The binder covers a mixed surface on the serine protease/NTPase/helicase NS3: a helix rich in arginine and lysine, a basic loop near the start of the chain, and a hydrophobic patch. It is an 89-residue minibinder that initially meets this surface with its first two helices and the loop between them.

Target sequence: MEIMNLPRGCGKTTNIIIEAVKTGCPIITLCRTMKRDIERRAEKITNKKITVYTVAEFLDDDFWCDKIDKKPEHVLIDELPFVLEELLGTKCEMATMTSKSLEEYYGHRDWDK

Starting binder: GFSKKEQKKLLDELYEIIFPYLDKFEELGFGEGEPFMKKMKELSRAVDEYDRVLKSPDGSYEKLEKKTAKVMKILDDYLAEQLIEAANN

Here is the predicted structure of the unmutated complex.
Amino acid sequence: MEIMNLPRGCGKTTNIIIEAVKTGCPIITLCRTMKRDIERRAEKITNKKITVYTVAEFLDDDFWCDKIDKKPEHVLIDELPFVLEELLGTKCEMATMTSKSLEEYYGHRDWDK
Amino acid sequence: GFSKKEQKKLLDELYEIIFPYLDKFEELGFGEGEPFMKKMKELSRAVDEYDRVLKSPDGSYEKLEKKTAKVMKILDDYLAEQLIEAANN
Repeated sequence: MEIMNLPRGCGKTTNIIIEAVKTGCPIITLCRTMKRDIERRAEKITNKKITVYTVAEFLDDDFWCDKIDKKPEHVLIDELPFVLEELLGTKCEMATMTSKSLEEYYGHRDWDK
Repeated sequence: GFSKKEQKKLLDELYEIIFPYLDKFEELGFGEGEPFMKKMKELSRAVDEYDRVLKSPDGSYEKLEKKTAKVMKILDDYLAEQLIEAANN
């Protein structure tokens, strides 16, 4: 998973819209108002339609039963902390991840020490 | 109550009220970050309430007007809060 972690006003939403157009991957977002805003902004910026789902839609089995298309295997996430908290139904205080450089550095070395 | 055609039309009209606010938020630098995301979730709940009136057998234009006023208050309050924040910093 690639993470874009940028301050407020650094074009995160514009970049995820461009990535959605480029890859054809749908965007997962927090709520219906964000979904409608992202869809509108994508048309304004790129003159193309993109696919956006709310967390609630993505998790709703009845939503997917009504669609011809199957549930996507690859997605983009708009505002990761808010989407994660919505998925889990609780507040998240801390998260960790392994970067490629840290992962390469932390090879299994217990027997060396 | 409202027909399915009226439901779609009236919901689209609500978003036509919302979108100019979102454009202004983007222009002013208020259209992202934690304060914005929390407000968008609050707004989404108000839009859900409006949609529930649309789908209710006893839905009426009077009830929709009340829900529209709630939506506009959320947007107006956010704009005022962020303008005050910007002026103080």

All structures and binding effects here come from computer modelling, not from measurement. Each design adds a mutation to the parent, the best design so far.

What does L to Q at position 22, in the binder's first helix, do?

Result: The predicted effect is negative. Leucine rests against target D37, whereas glutamine hydrogen-bonds to target R36 and the T33 backbone. The binder shifts, forming new salt bridges but losing the one between its E26 and target R41. The new polar contacts apparently do not repay the rearrangement.

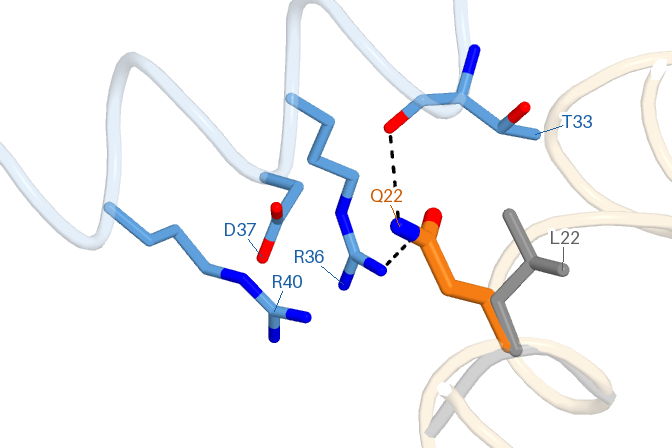
L to Q at position 22, with the old binder laid onto the new pose, the old side chain gray, the new one orange, and target T33, R36, D37 and R40 blue. Only one of the repeated predictions is pictured each time, with dashes for its possible hydrogen bonds; the text counts only contacts that most of the models share.

How does M to L at position 40, in the second helix, fare?

Result: Predicted binding is about the same, so the parent stays. Leucine lies against target T33 and M34 as methionine does, although a backbone hydrogen bond to T33 disappears. Either hydrophobic side chain seems adequate.

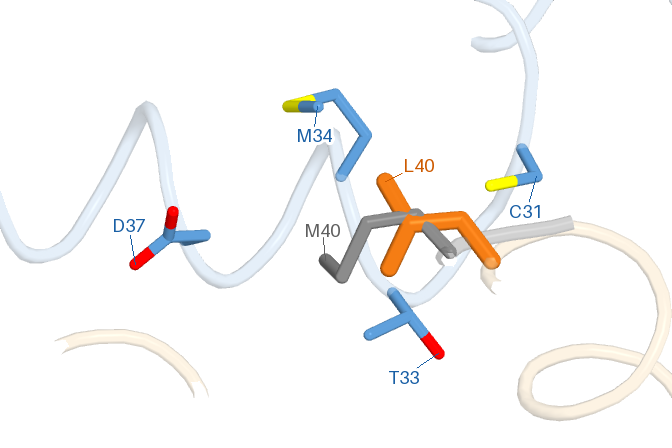
M to L at position 40, with target C31, T33, M34 and D37.

What follows from Y to Q at position 15, in the first helix?

Result: The modelled interaction hardly changes, and tyrosine is retained. Glutamine still touches target R36, but both it and binder M40 lose their packing against target T33. The aromatic ring appears dispensable in this parent.

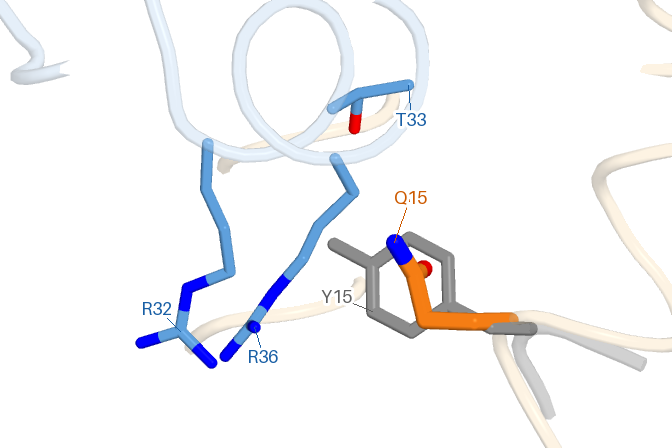
Y to Q at position 15, with target R32, T33 and R36.

What about L to Y at position 43, in the second helix?

Result: This design is less likely to bind, by the model. Both residues touch target T33, but with tyrosine the neighbouring binder S44 loses its hydrogen bond to the target R32 backbone. The bulky ring may disturb how the helix sits.

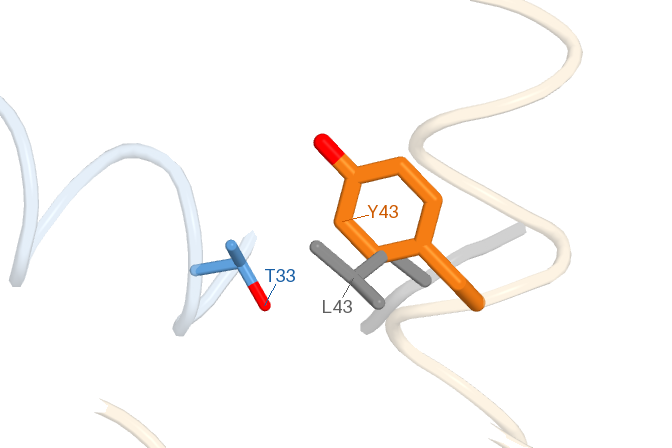
L to Y at position 43, beside target T33.

How does the binder's loop respond to E to L at position 32?

Result: The predicted effect is neutral, and the mutation is not kept. Glutamate forms a salt bridge with target K12 and hydrogen bonds with R8 and G9, while leucine simply leans on R8 and G9. Nonpolar packing may offset the lost polar bonds.

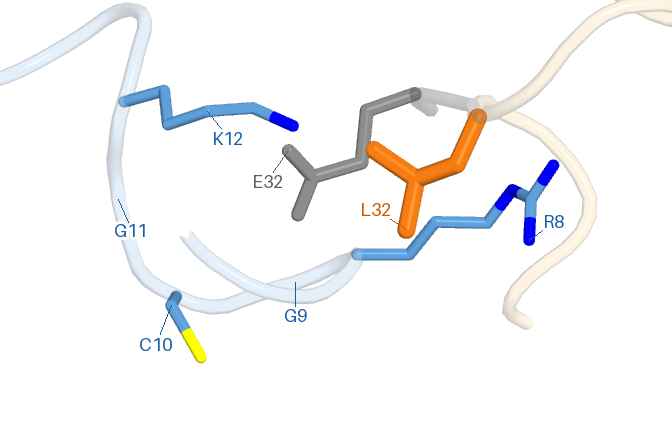
E to L at position 32, with the target stretch from R8 to K12.

What happens with D to E at position 51, in the second helix?

Result: The mutation is predicted to boost binding, and this design becomes the parent. Either acid forms a salt bridge with target R32, so the contacts alone do not explain the gain. Glutamate's extra methylene may let it reach the arginine with less strain.

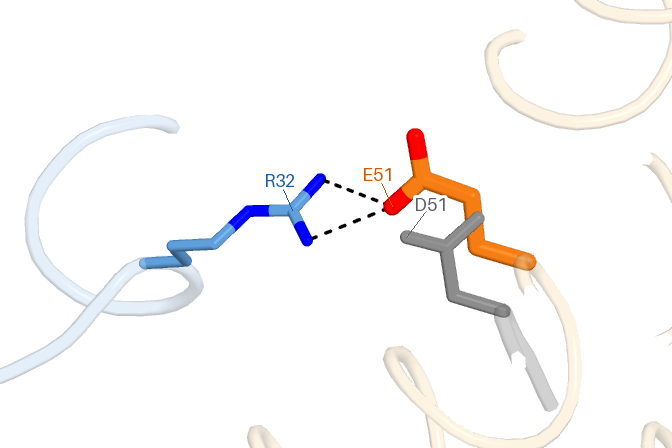
D to E at position 51, beside target R32.

Does G to S at position 33, in the binder's loop, make a difference?

Result: Modelled binding stays level, so glycine remains. Glycine only grazes target F82, and serine brushes both F82 and R8. Binder G31 gains a backbone hydrogen bond to target R8 while binder F36 loses contact with target M34, changes that may cancel.

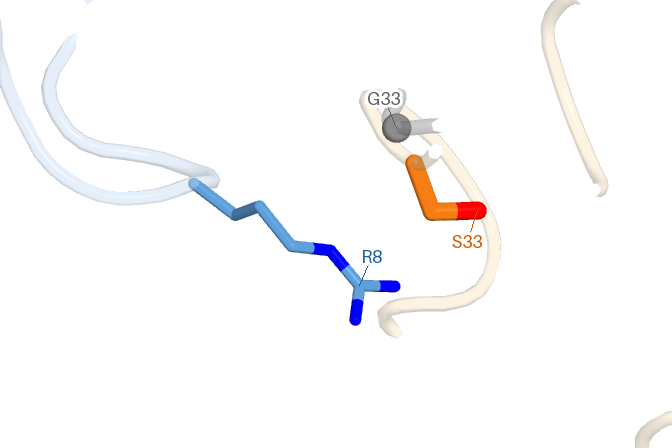
G to S at position 33, beside target R8.

How does L to V at position 43 compare with the parent?

Result: The design is about as likely to bind, by the model, and is not carried forward. The smaller valine still reaches target T33. Binder S44 gains hydrogen bonds to that threonine as binder Y15 and M40 lose contact with it, apparently an even trade.

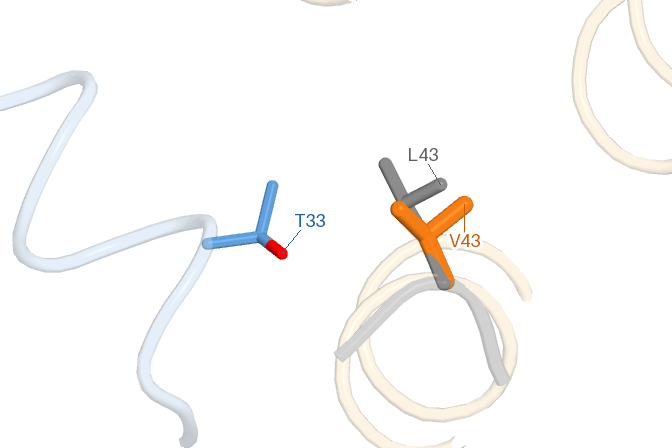
L to V at position 43, beside target T33.

What does A to R at position 86, in the third helix, do?

Result: Predicted binding is essentially unchanged, as is the parent. Neither side chain makes lasting contact with the target, which probably explains why added size and charge matter so little.

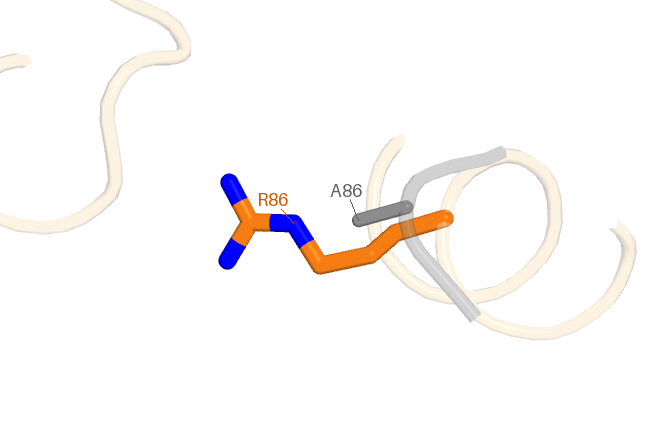
A to R at position 86, with no target residue near enough to draw.

What comes of L to F at position 43?

Result: The modelled interaction gets weaker. Phenylalanine still touches target T33, and binder Y15 and F19 gain contacts, but the hydrogen bonds from binder M40 to target T33 and from binder S44 to target R32 vanish. Taken with tyrosine and valine, this suggests that the site suits an aliphatic side chain better than a large ring.

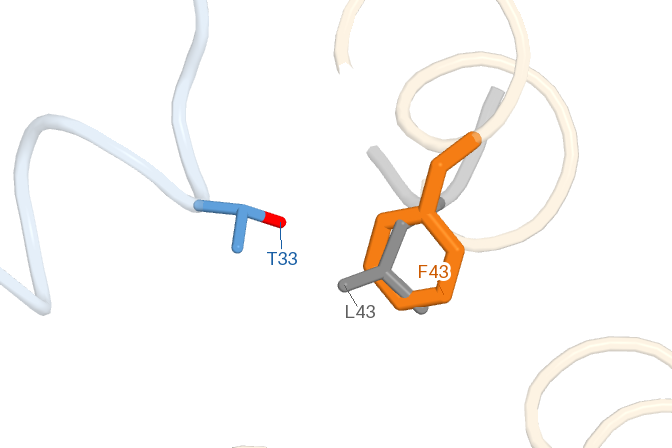
L to F at position 43, beside target T33.

How does M to N at position 37, in the second helix, fare?

Result: This mutation is predicted to diminish binding. Methionine nestles among target L30, M34, E79 and F82, of which asparagine reaches only F82. Binder M40 also loses its hold on target T33. A short polar amide seems a poor match for this largely hydrophobic patch.

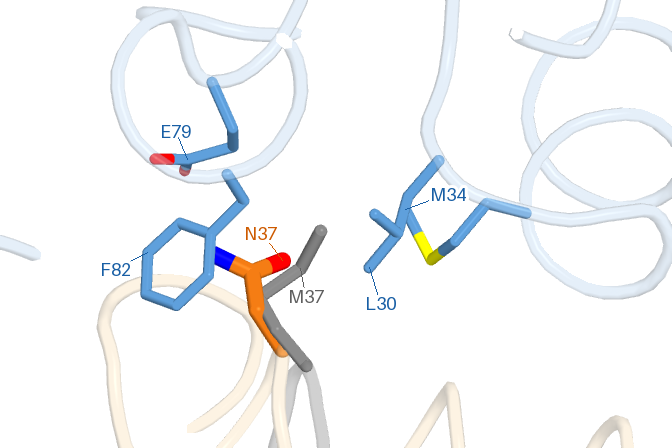
M to N at position 37, with target L30, M34, E79 and F82.

And M to L at position 37?

Result: There is little predicted change, and methionine stays. Leucine misses target L30 but keeps M34, E79 and F82. The contrast with asparagine suggests that hydrophobic bulk matters more here than methionine itself.

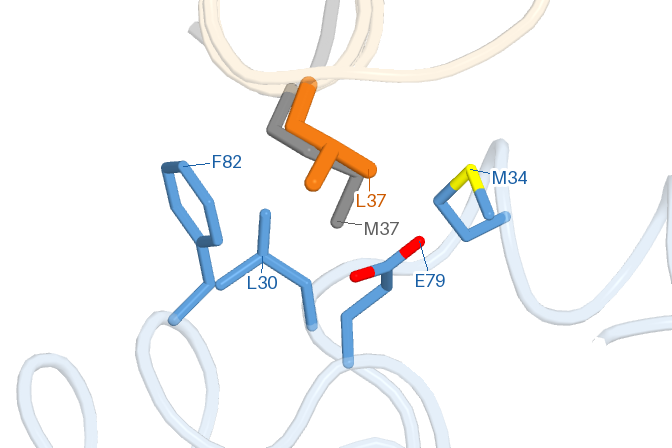
M to L at position 37, with target L30, M34, E79 and F82.

What follows from E to D at position 32?

Result: The predicted effect is positive, giving a new parent that carries both D32 and E51. Like the glutamate it replaces, aspartate forms salt bridges with target R8 and K12 and a hydrogen bond to the G9 backbone, while lying near the like-charged target E79. It also adds a backbone hydrogen bond to R8, so the shorter acid may draw the two loops into a better fit.

Other changes could contribute. Binder Y15 gains a hydrogen bond to target T33 and binder F19 now touches target D37, although binder G29, M40 and S44 lose hydrogen bonds.

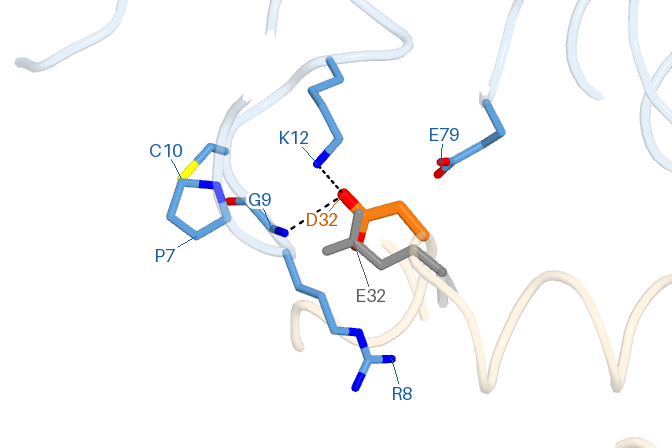
E to D at position 32, with target R8, G9, K12 and E79.

What happens with Y to K at position 15?

Result: By the model, the design is less likely to bind. Lysine gives up tyrosine's packing and hydrogen bond with target T33 and puts a positive charge beside target R36. That arginine loses its salt bridge to binder D12 and pairs with binder E51 instead. Since neutral glutamine is tolerated in an earlier parent, repulsion is a likelier cause than loss of the ring.

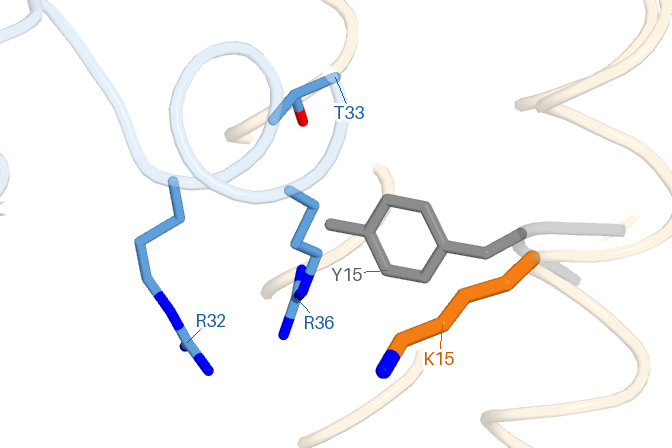
Y to K at position 15, with target R32, T33 and R36.

How does D to G at position 32 compare with the parent?

Result: The predicted effect is negative. Glycine keeps the backbone hydrogen bond to target R8 but loses the salt bridges to R8 and K12 and the bond to G9. Several helix contacts also revert to their earlier pattern. Glycine offers neither an acid's charge nor leucine's packing, and it may loosen the loop.

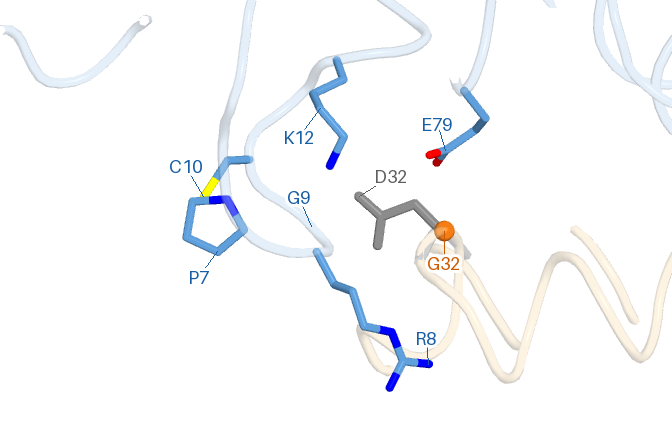
D to G at position 32, with target R8, G9, K12 and E79.

What does F to L at position 19, in the first helix, do?

Result: The modelled interaction gets much weaker. Phenylalanine spans target R36, D37 and R40, whereas leucine touches only R40, and binder D32 also loses its salt bridge to target R8. The broad, flat ring probably covers the long arginine side chains in a way that leucine cannot.

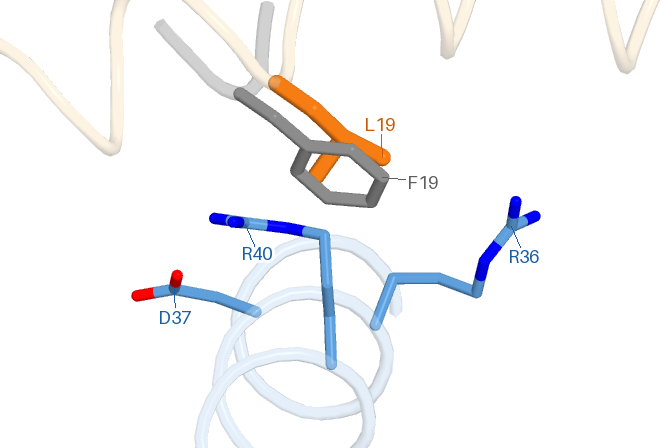
F to L at position 19, with target R36, D37 and R40.

The best design overall combines D to E at position 51 with E to D at position 32. By the model, it is far more likely to bind than the starting binder, and its interface is predicted with confidence.

Final binder: GFSKKEQKKLLDELYEIIFPYLDKFEELGFGDGEPFMKKMKELSRAVDEYERVLKSPDGSYEKLEKKTAKVMKILDDYLAEQLIEAANN

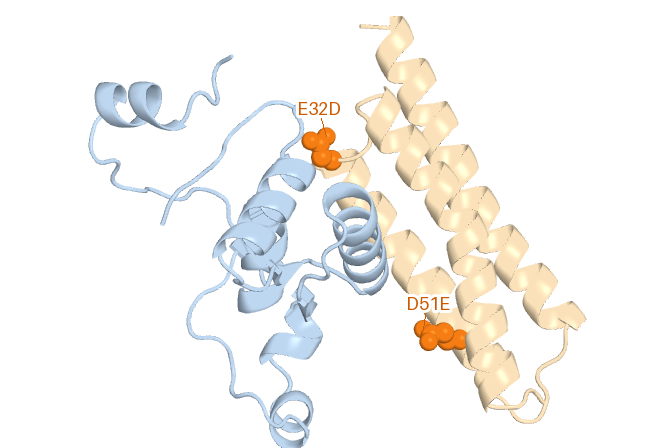
The final complex, with the target pale blue, the binder pale orange, and the mutated binder side chains D32 and E51 as orange spheres.

Against this target, the predictions favor a hydrophobic centre flanked by acids of suitable length. At the centre, they favor an aromatic F19 across target R36, D37 and R40, methionine or leucine at binder positions 37 and 40 against target M34 and its surroundings, and leucine or valine at position 43 beside target T33. Around it, they prefer the shorter aspartate at position 32 for target R8 and K12, and the longer glutamate at position 51 for target R32. Binder D12, D23, E26, K41 and D48 form further modelled salt bridges, though no mutation tests them.

The predictions disfavor aromatic rings at binder position 43, glutamine in place of L22, a short polar residue at 37, a positive charge at 15, glycine at 32 and, most of all, trading the ring of F19 for leucine.